The starting design is a 114-residue nanobody modelled against a DUF3221 domain-containing protein from Clostridia.

Target sequence: MKKRFSIMLYLLLTVTLMACNASASENSSPNDAPGIIGYVMEKEDDRILVIDPEAQDFSETGGVSEYYNAIWFNNAPKDIGIGEKVKVWYDYTRDSYPAQSEVMYIEVIPSQKPEGVNLTEGEALYKALTSQLLNTDSIIVVKTIEYKKETDKWDIKLKEIWSDILHDVEVDDR

Starting nanobody: DVQLQESGGGLVQAGGSLRLSCAASGSLSGFVLVGWWRQAPGKEREFVARIFFNGKTTLADSVKGRFTISIDSAENTLALQMNRLKPEDTAVYYCFAFNGRNYWGQGTQVTVSS

Structure prediction before any mutation:
């Protein structure tokens, strides 16, 4: 009798595992502040590079004057792409730059889309980051993303970190 | 889990030389910068020298021309060559690494006698 209940419990456990997978994101810690908020700047297989565009100043304690939190995340959902702004929750980082971690929970921050605009902010950023006019091997961070109604174009300002080099990329709203 | 350990400190006569070394448990090339700071008794900790991830070096004005900073990538060690030492160089010297967090060694005493 106990072994029959164990087998039935095992089958119910497999169903509950499917249900737990469906609800696992609700049991993550979304009530806590995310570990990083930033743009997906690169993607490699199942990894995404998230860079917080807000600089931190560590110059008084020996660091750089403009530090950008940058983390490679494993286990990212496949539908999250370059140019999207995300909140990521994680338990740990491995010491490197960029840091390395795994997604515990991830949320896409929706872009506002002005009336009459064809691209989202994320789509415009994607085009800027993949543009042939952007030719650098440096780690880059977003400074501004602006739609210009006068030209029907997006003006995207990118910075090579720890340098004064700026890239101004225009993207057609197509 | 990065640990930094200094060696090479000691007592030296003015005009002499010392070479400090810092071993790291993680790759030094994975940091934004690595370097050396020092603290004399009763003073605040002050910058000495650093190397950025792109190989650029910066030295404090008080040590330019006398001190040299380098990384041995094969040995994963950071070095500070200190020449023409002065009594004013007497301090505890700290290995430092930065990658959004500060990592400090325990320090090594350098004493320069006149």

Residues are numbered sequentially along each chain, without an antibody numbering scheme. Every structure and effect described here is computed, not measured.

The nanobody sits on target loops. Its CDR3 and CDR2, helped by L33 and framework W37, cover the target's stretch from F58 to Y67. CDR1, CDR3 and the N-terminus meet target D95 to Y97, while binder V32 and F53 rest against target W162. Each design is compared with the baseline, the best design so far.

## Design 1: position 102

Swapping N to R at position 102, in CDR3, is predicted to impair binding. N102 hydrogen-bonds to target T61, whereas the variant has no reliable pose. Long, charged arginine may be a poor substitute for a short amide here.

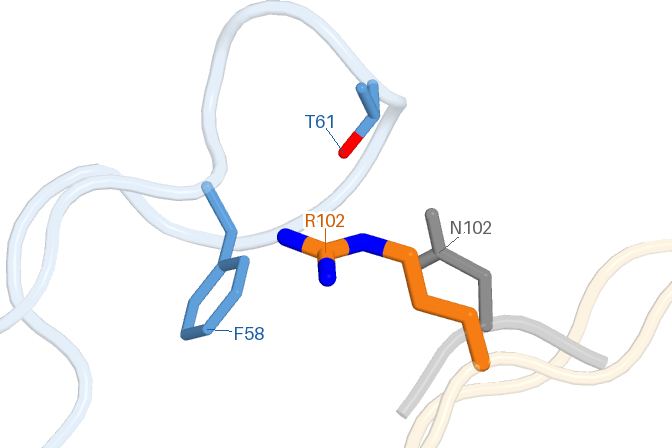
N to R at position 102, overlaid on the baseline pose near target F58 and T61, with the old side chain gray, the new one orange and target residues blue. These views use one predicted model apiece and draw its polar contacts as dashes; the text counts only contacts that most of the models share.

## Design 2: position 98

For F to W at position 98, in CDR3, the predicted effect is negative. F98 lies against target F58, G63 and Y67. Tryptophan is also aromatic, but its bulk may not fit, and the complex becomes uncertain.

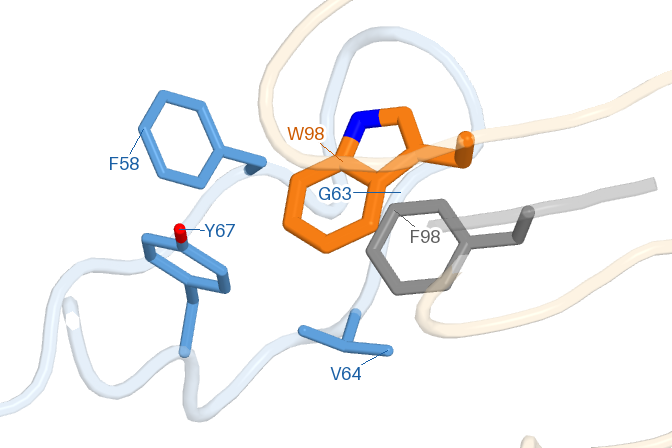
F to W at position 98, beside target F58, G63, V64 and Y67.

## Design 3: position 96

The CDR3 swap F to I at position 96 is predicted to impair binding. F96 covers target G62, and no dependable pose emerges with isoleucine. Glycine leaves its backbone exposed, which a flat ring may cover better than a branched chain.

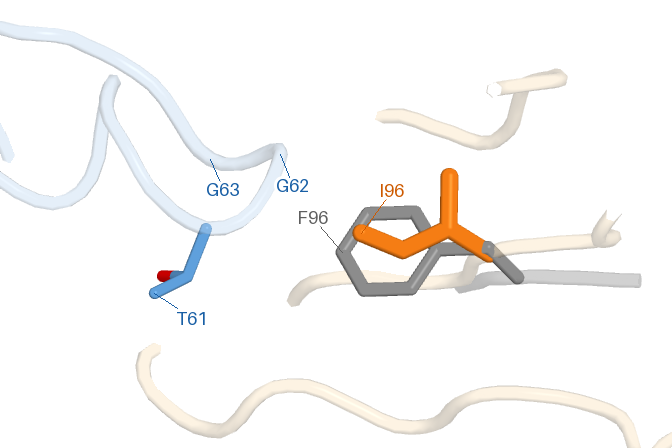
F to I at position 96, beside target T61, G62 and G63.

## Design 4: position 99

With N to F at position 99, in CDR3, the predicted effect is negative. N99 hydrogen-bonds to the backbone of target S96 and touches Y97. Phenylalanine's side chain cannot make that bond, which may explain the uncertain docking.

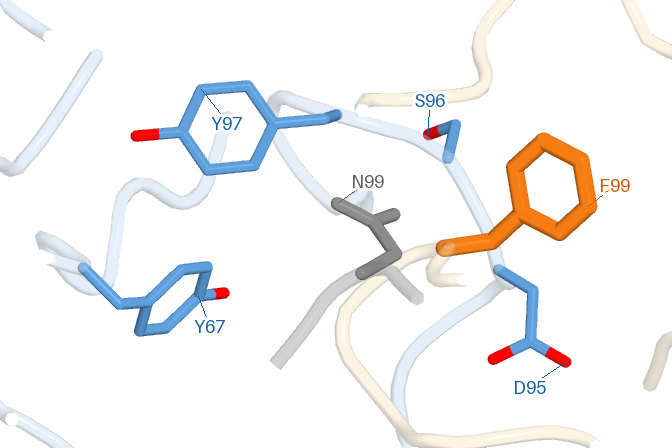
N to F at position 99, overlaid on the baseline pose near target D95, S96 and Y97.

## Design 5: positions 98 and 103

Two CDR3 swaps, F to L at position 98 and Y to I at position 103, are together predicted to impair binding. They remove the ring against target F58 and Y67 and the tyrosine that hydrogen-bonds to target D95. No trustworthy pose results, and either loss could matter.

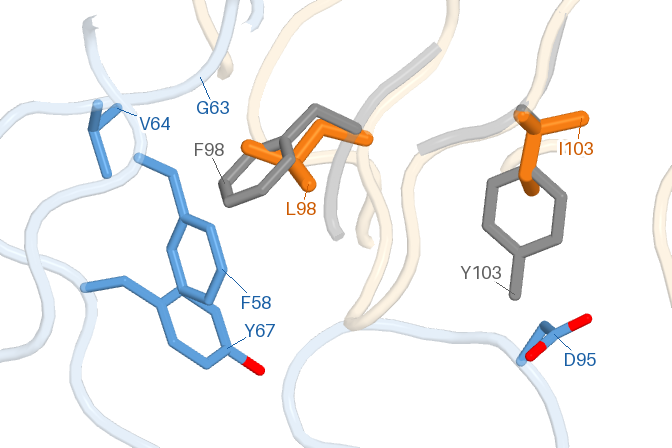
F to L at position 98 and Y to I at position 103, overlaid on the baseline pose near target F58, Y67 and D95.

## Design 6: positions 98 and 100

Combining F to N at position 98 with G to N at position 100, both in CDR3, has a negative predicted effect. G100 only grazes target F58 and Y67, where F98 packs. The variant's placement is uncertain, perhaps because an amide suits that aromatic patch poorly or the loop needs glycine's flexibility.

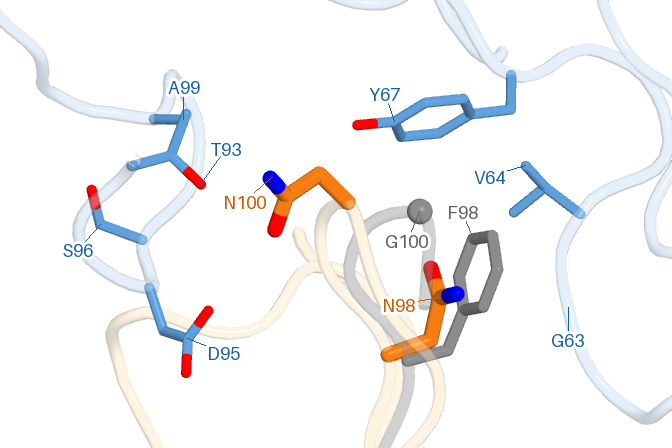
F to N at position 98 and G to N at position 100, overlaid on the baseline pose near target Y67, D95 and S96.

## Design 7: positions 50 and 53

In CDR2, R to A at position 50 plus F to W at position 53 is predicted to impair binding. Alanine cannot reproduce R50's hydrogen bond to the target G62 backbone, and tryptophan enlarges the ring against target W162. Without a credible pose, the cause remains open.

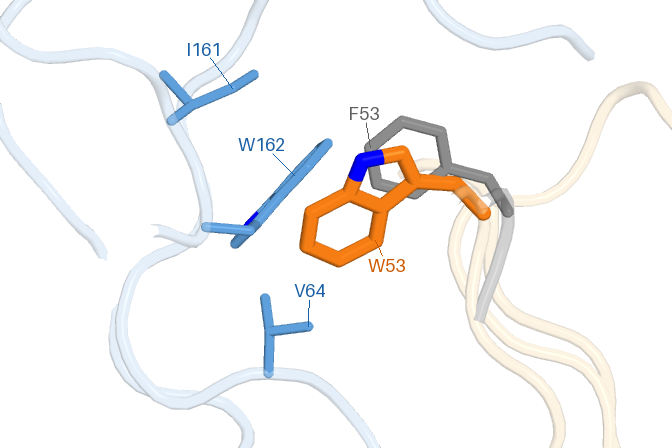
F to W at position 53, overlaid on the baseline pose near target I161 and W162.

## Design 8: positions 30 and 98

The predicted effect of G to T at position 30, in CDR1, with F to M at position 98 is negative. G30 forms a backbone-to-backbone hydrogen bond with target Y97. Branched threonine might strain that arrangement, or methionine might replace the F98 ring poorly; the pose is too uncertain to tell.

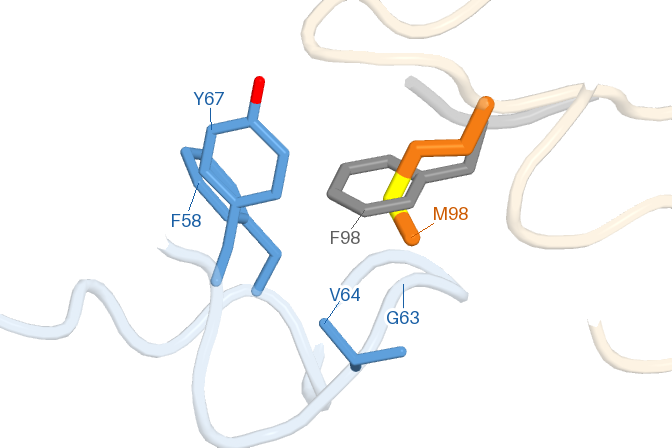
F to M at position 98, overlaid on the baseline pose near target F58, G63 and Y67.

## Design 9: positions 33 and 98

Pairing L to T at position 33, in CDR1, with F to M at position 98 is predicted to impair binding. L33 and F98 both touch target G63, so the swaps may thin its hydrophobic cover. The variant docks unreliably, and the starting design remains the baseline.

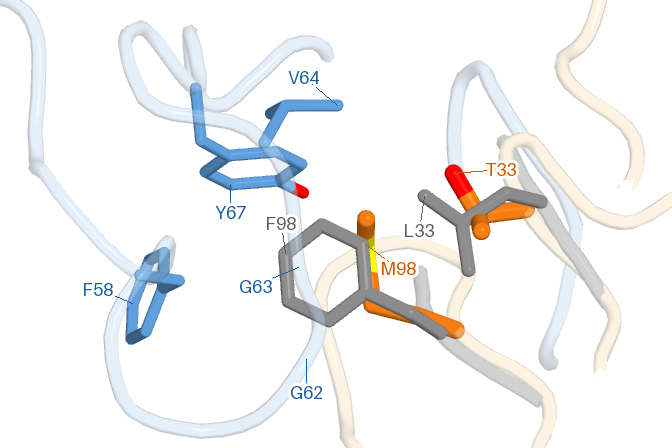
L to T at position 33 and F to M at position 98, overlaid on the baseline pose near target F58, G63 and Y67.

## Design 10: positions 30 and 31

For G to N at position 30 and F to L at position 31, both in CDR1, the predicted effect is strongly positive. N30 keeps the backbone bond to target Y97 and adds packing against S96. L31 reaches target D95, whereas F31 has no consistent contact. Binder N99 stops packing on target Y97, but a closer CDR1 fit plausibly outweighs this. Neither swap is isolated, and both enter the baseline.

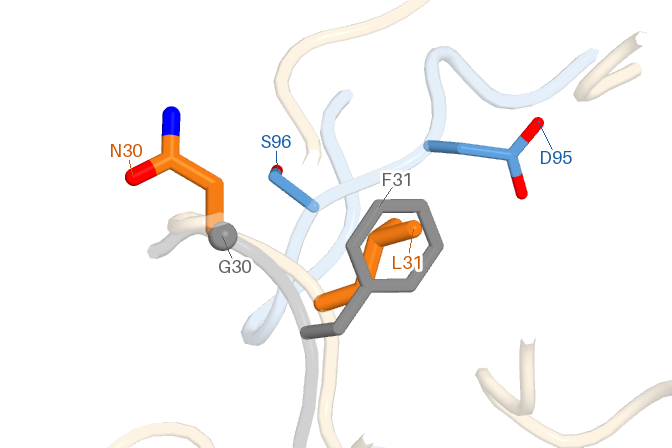
G to N at position 30 and F to L at position 31, beside target D95 and S96.

## Design 11: position 99

Changing N to Y at position 99 is predicted to impair binding severely. The baseline's N99 still bonds to the target S96 backbone, while the variant has no convincing pose. Taken with design 4, this suggests that a large ring fits badly here, even with a hydroxyl.

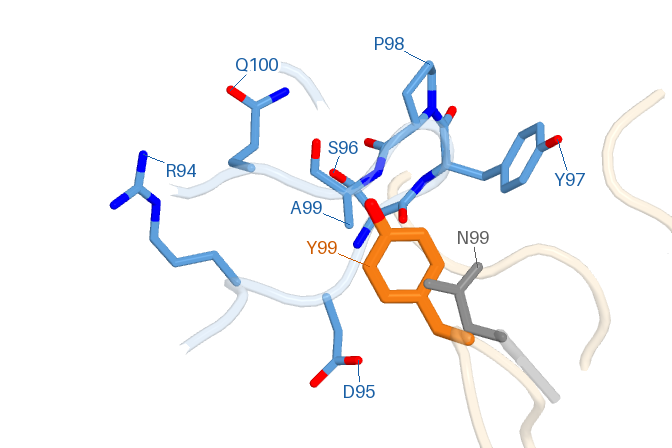
N to Y at position 99, overlaid on the baseline pose near target D95, S96 and Y97.

## Design 12: positions 30 and 53

Together, N to S at position 30 and F to Q at position 53 are predicted to improve binding. S30 preserves the contacts with target S96 and Y97. Q53 trades ring packing on target W162 for a hydrogen bond to the Y97 backbone, and binder L33 loses touch with target G63. The new bond may help, though serine's share is unknown. This becomes the baseline.

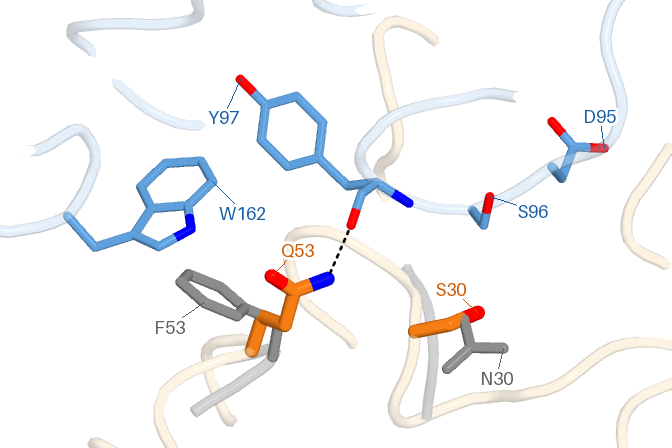
N to S at position 30 and F to Q at position 53, beside target S96, Y97 and W162.

## Design 13: positions 32 and 98

Introducing V to L at position 32, in CDR1, and F to L at position 98 has a strongly negative predicted effect. L32 keeps valine's partners, target Y67, Y97 and W162. L98 retains target F58, G63 and Y67 but loses V64, which F98 touches in this baseline. Contacts appear elsewhere, including binder R50 to the target G63 backbone, so contacts alone hardly explain the drop. Side-chain shape may matter.

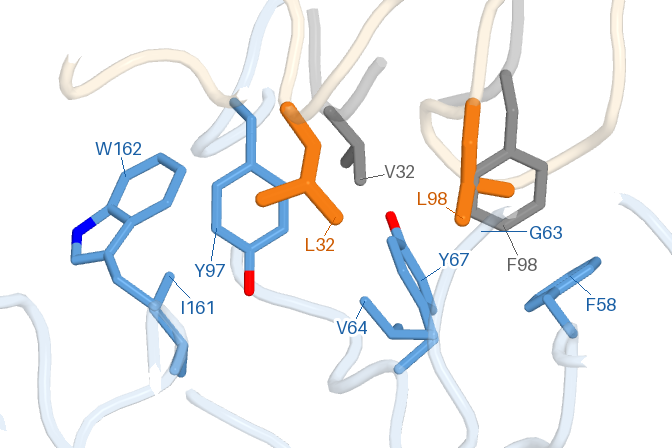
V to L at position 32 and F to L at position 98, beside target F58, Y67, Y97 and W162.

## Design 14: positions 96 and 98

The combination of F to Y at position 96 and F to M at position 98 is predicted to impair binding greatly. M98 keeps phenylalanine's partners. Y96 stays on target G62 and gains a hydrogen bond to the T61 backbone, while binder N102 loses its own. The hydroxyl may displace N102, or flexible methionine may pack less well than a ring.

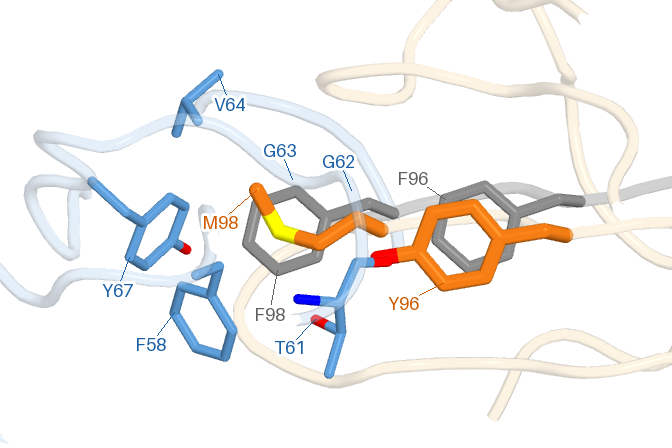
F to Y at position 96 and F to M at position 98, beside target F58, T61, G62 and Y67.

## Design 15: position 52

For F to L at position 52, in CDR2, the predicted effect is positive. F52 packs against target V64, which L52 only brushes, but binder L33 regains target G63. The smaller side chain may let its neighbours settle closer. The swap joins the baseline.

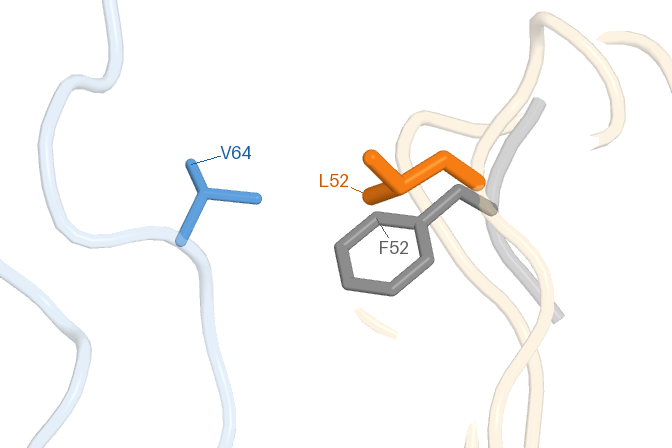
F to L at position 52, beside target V64.

## Design 16: positions 30 and 54

Swapping S to W at position 30 and N to Y at position 54, in CDR2, is predicted to impair binding. W30 keeps serine's contacts with target S96 and Y97, and binder Q53 gains packing on Y97. Y54 still touches target W162 but lacks N54's hydrogen bond to its backbone. That loss or the added bulk could be responsible, and neither swap is kept.

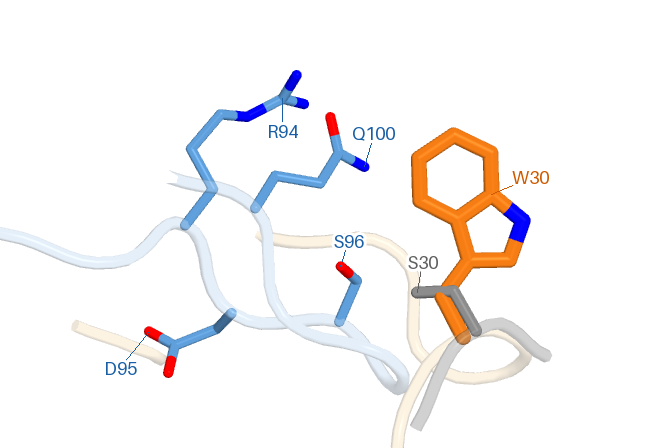
S to W at position 30, beside target R94, D95 and S96.

## What this target wants

Design 15 is the best overall, with a confidently modelled interface and a large predicted improvement over the start. It carries S30, L31, L52 and Q53.

Final nanobody: DVQLQESGGGLVQAGGSLRLSCAASGSLSSLVLVGWWRQAPGKEREFVARILQNGKTTLADSVKGRFTISIDSAENTLALQMNRLKPEDTAVYYCFAFNGRNYWGQGTQVTVSS

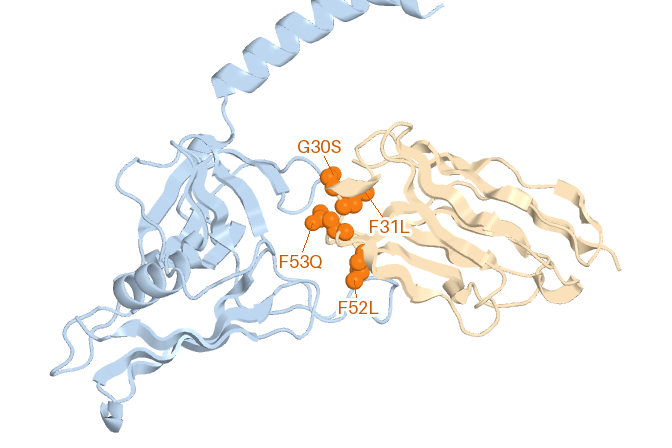
The final complex, with the target pale blue, the binder pale orange and side chains that differ from the start as orange spheres.

The predictions favor hydrophobic cover over the target's glycine-rich loop: binder F96 and W37 on G62, L33 on G63, and F98 against F58, G63 and Y67. Nearby, binder V32 packs among target V64, Y67, Y97 and W162.

They also favor polar side chains that reach the target's backbone: binder R50 to G63, Q53 to Y97, N54 to W162, N99 to S96 and N102 to T61. In CDR1, the preferred combination has small S30 against target S96, bonded through its backbone to Y97, and aliphatic L31 on D95, which also accepts a hydrogen bond from binder Y103.

The predictions disfavor large rings at binder position 99, arginine at 102 and isoleucine at 96, and they prefer leucine to phenylalanine at 52. Every design that replaces F98 fares worse, although only tryptophan is tested alone, so keeping that phenylalanine is the safer choice.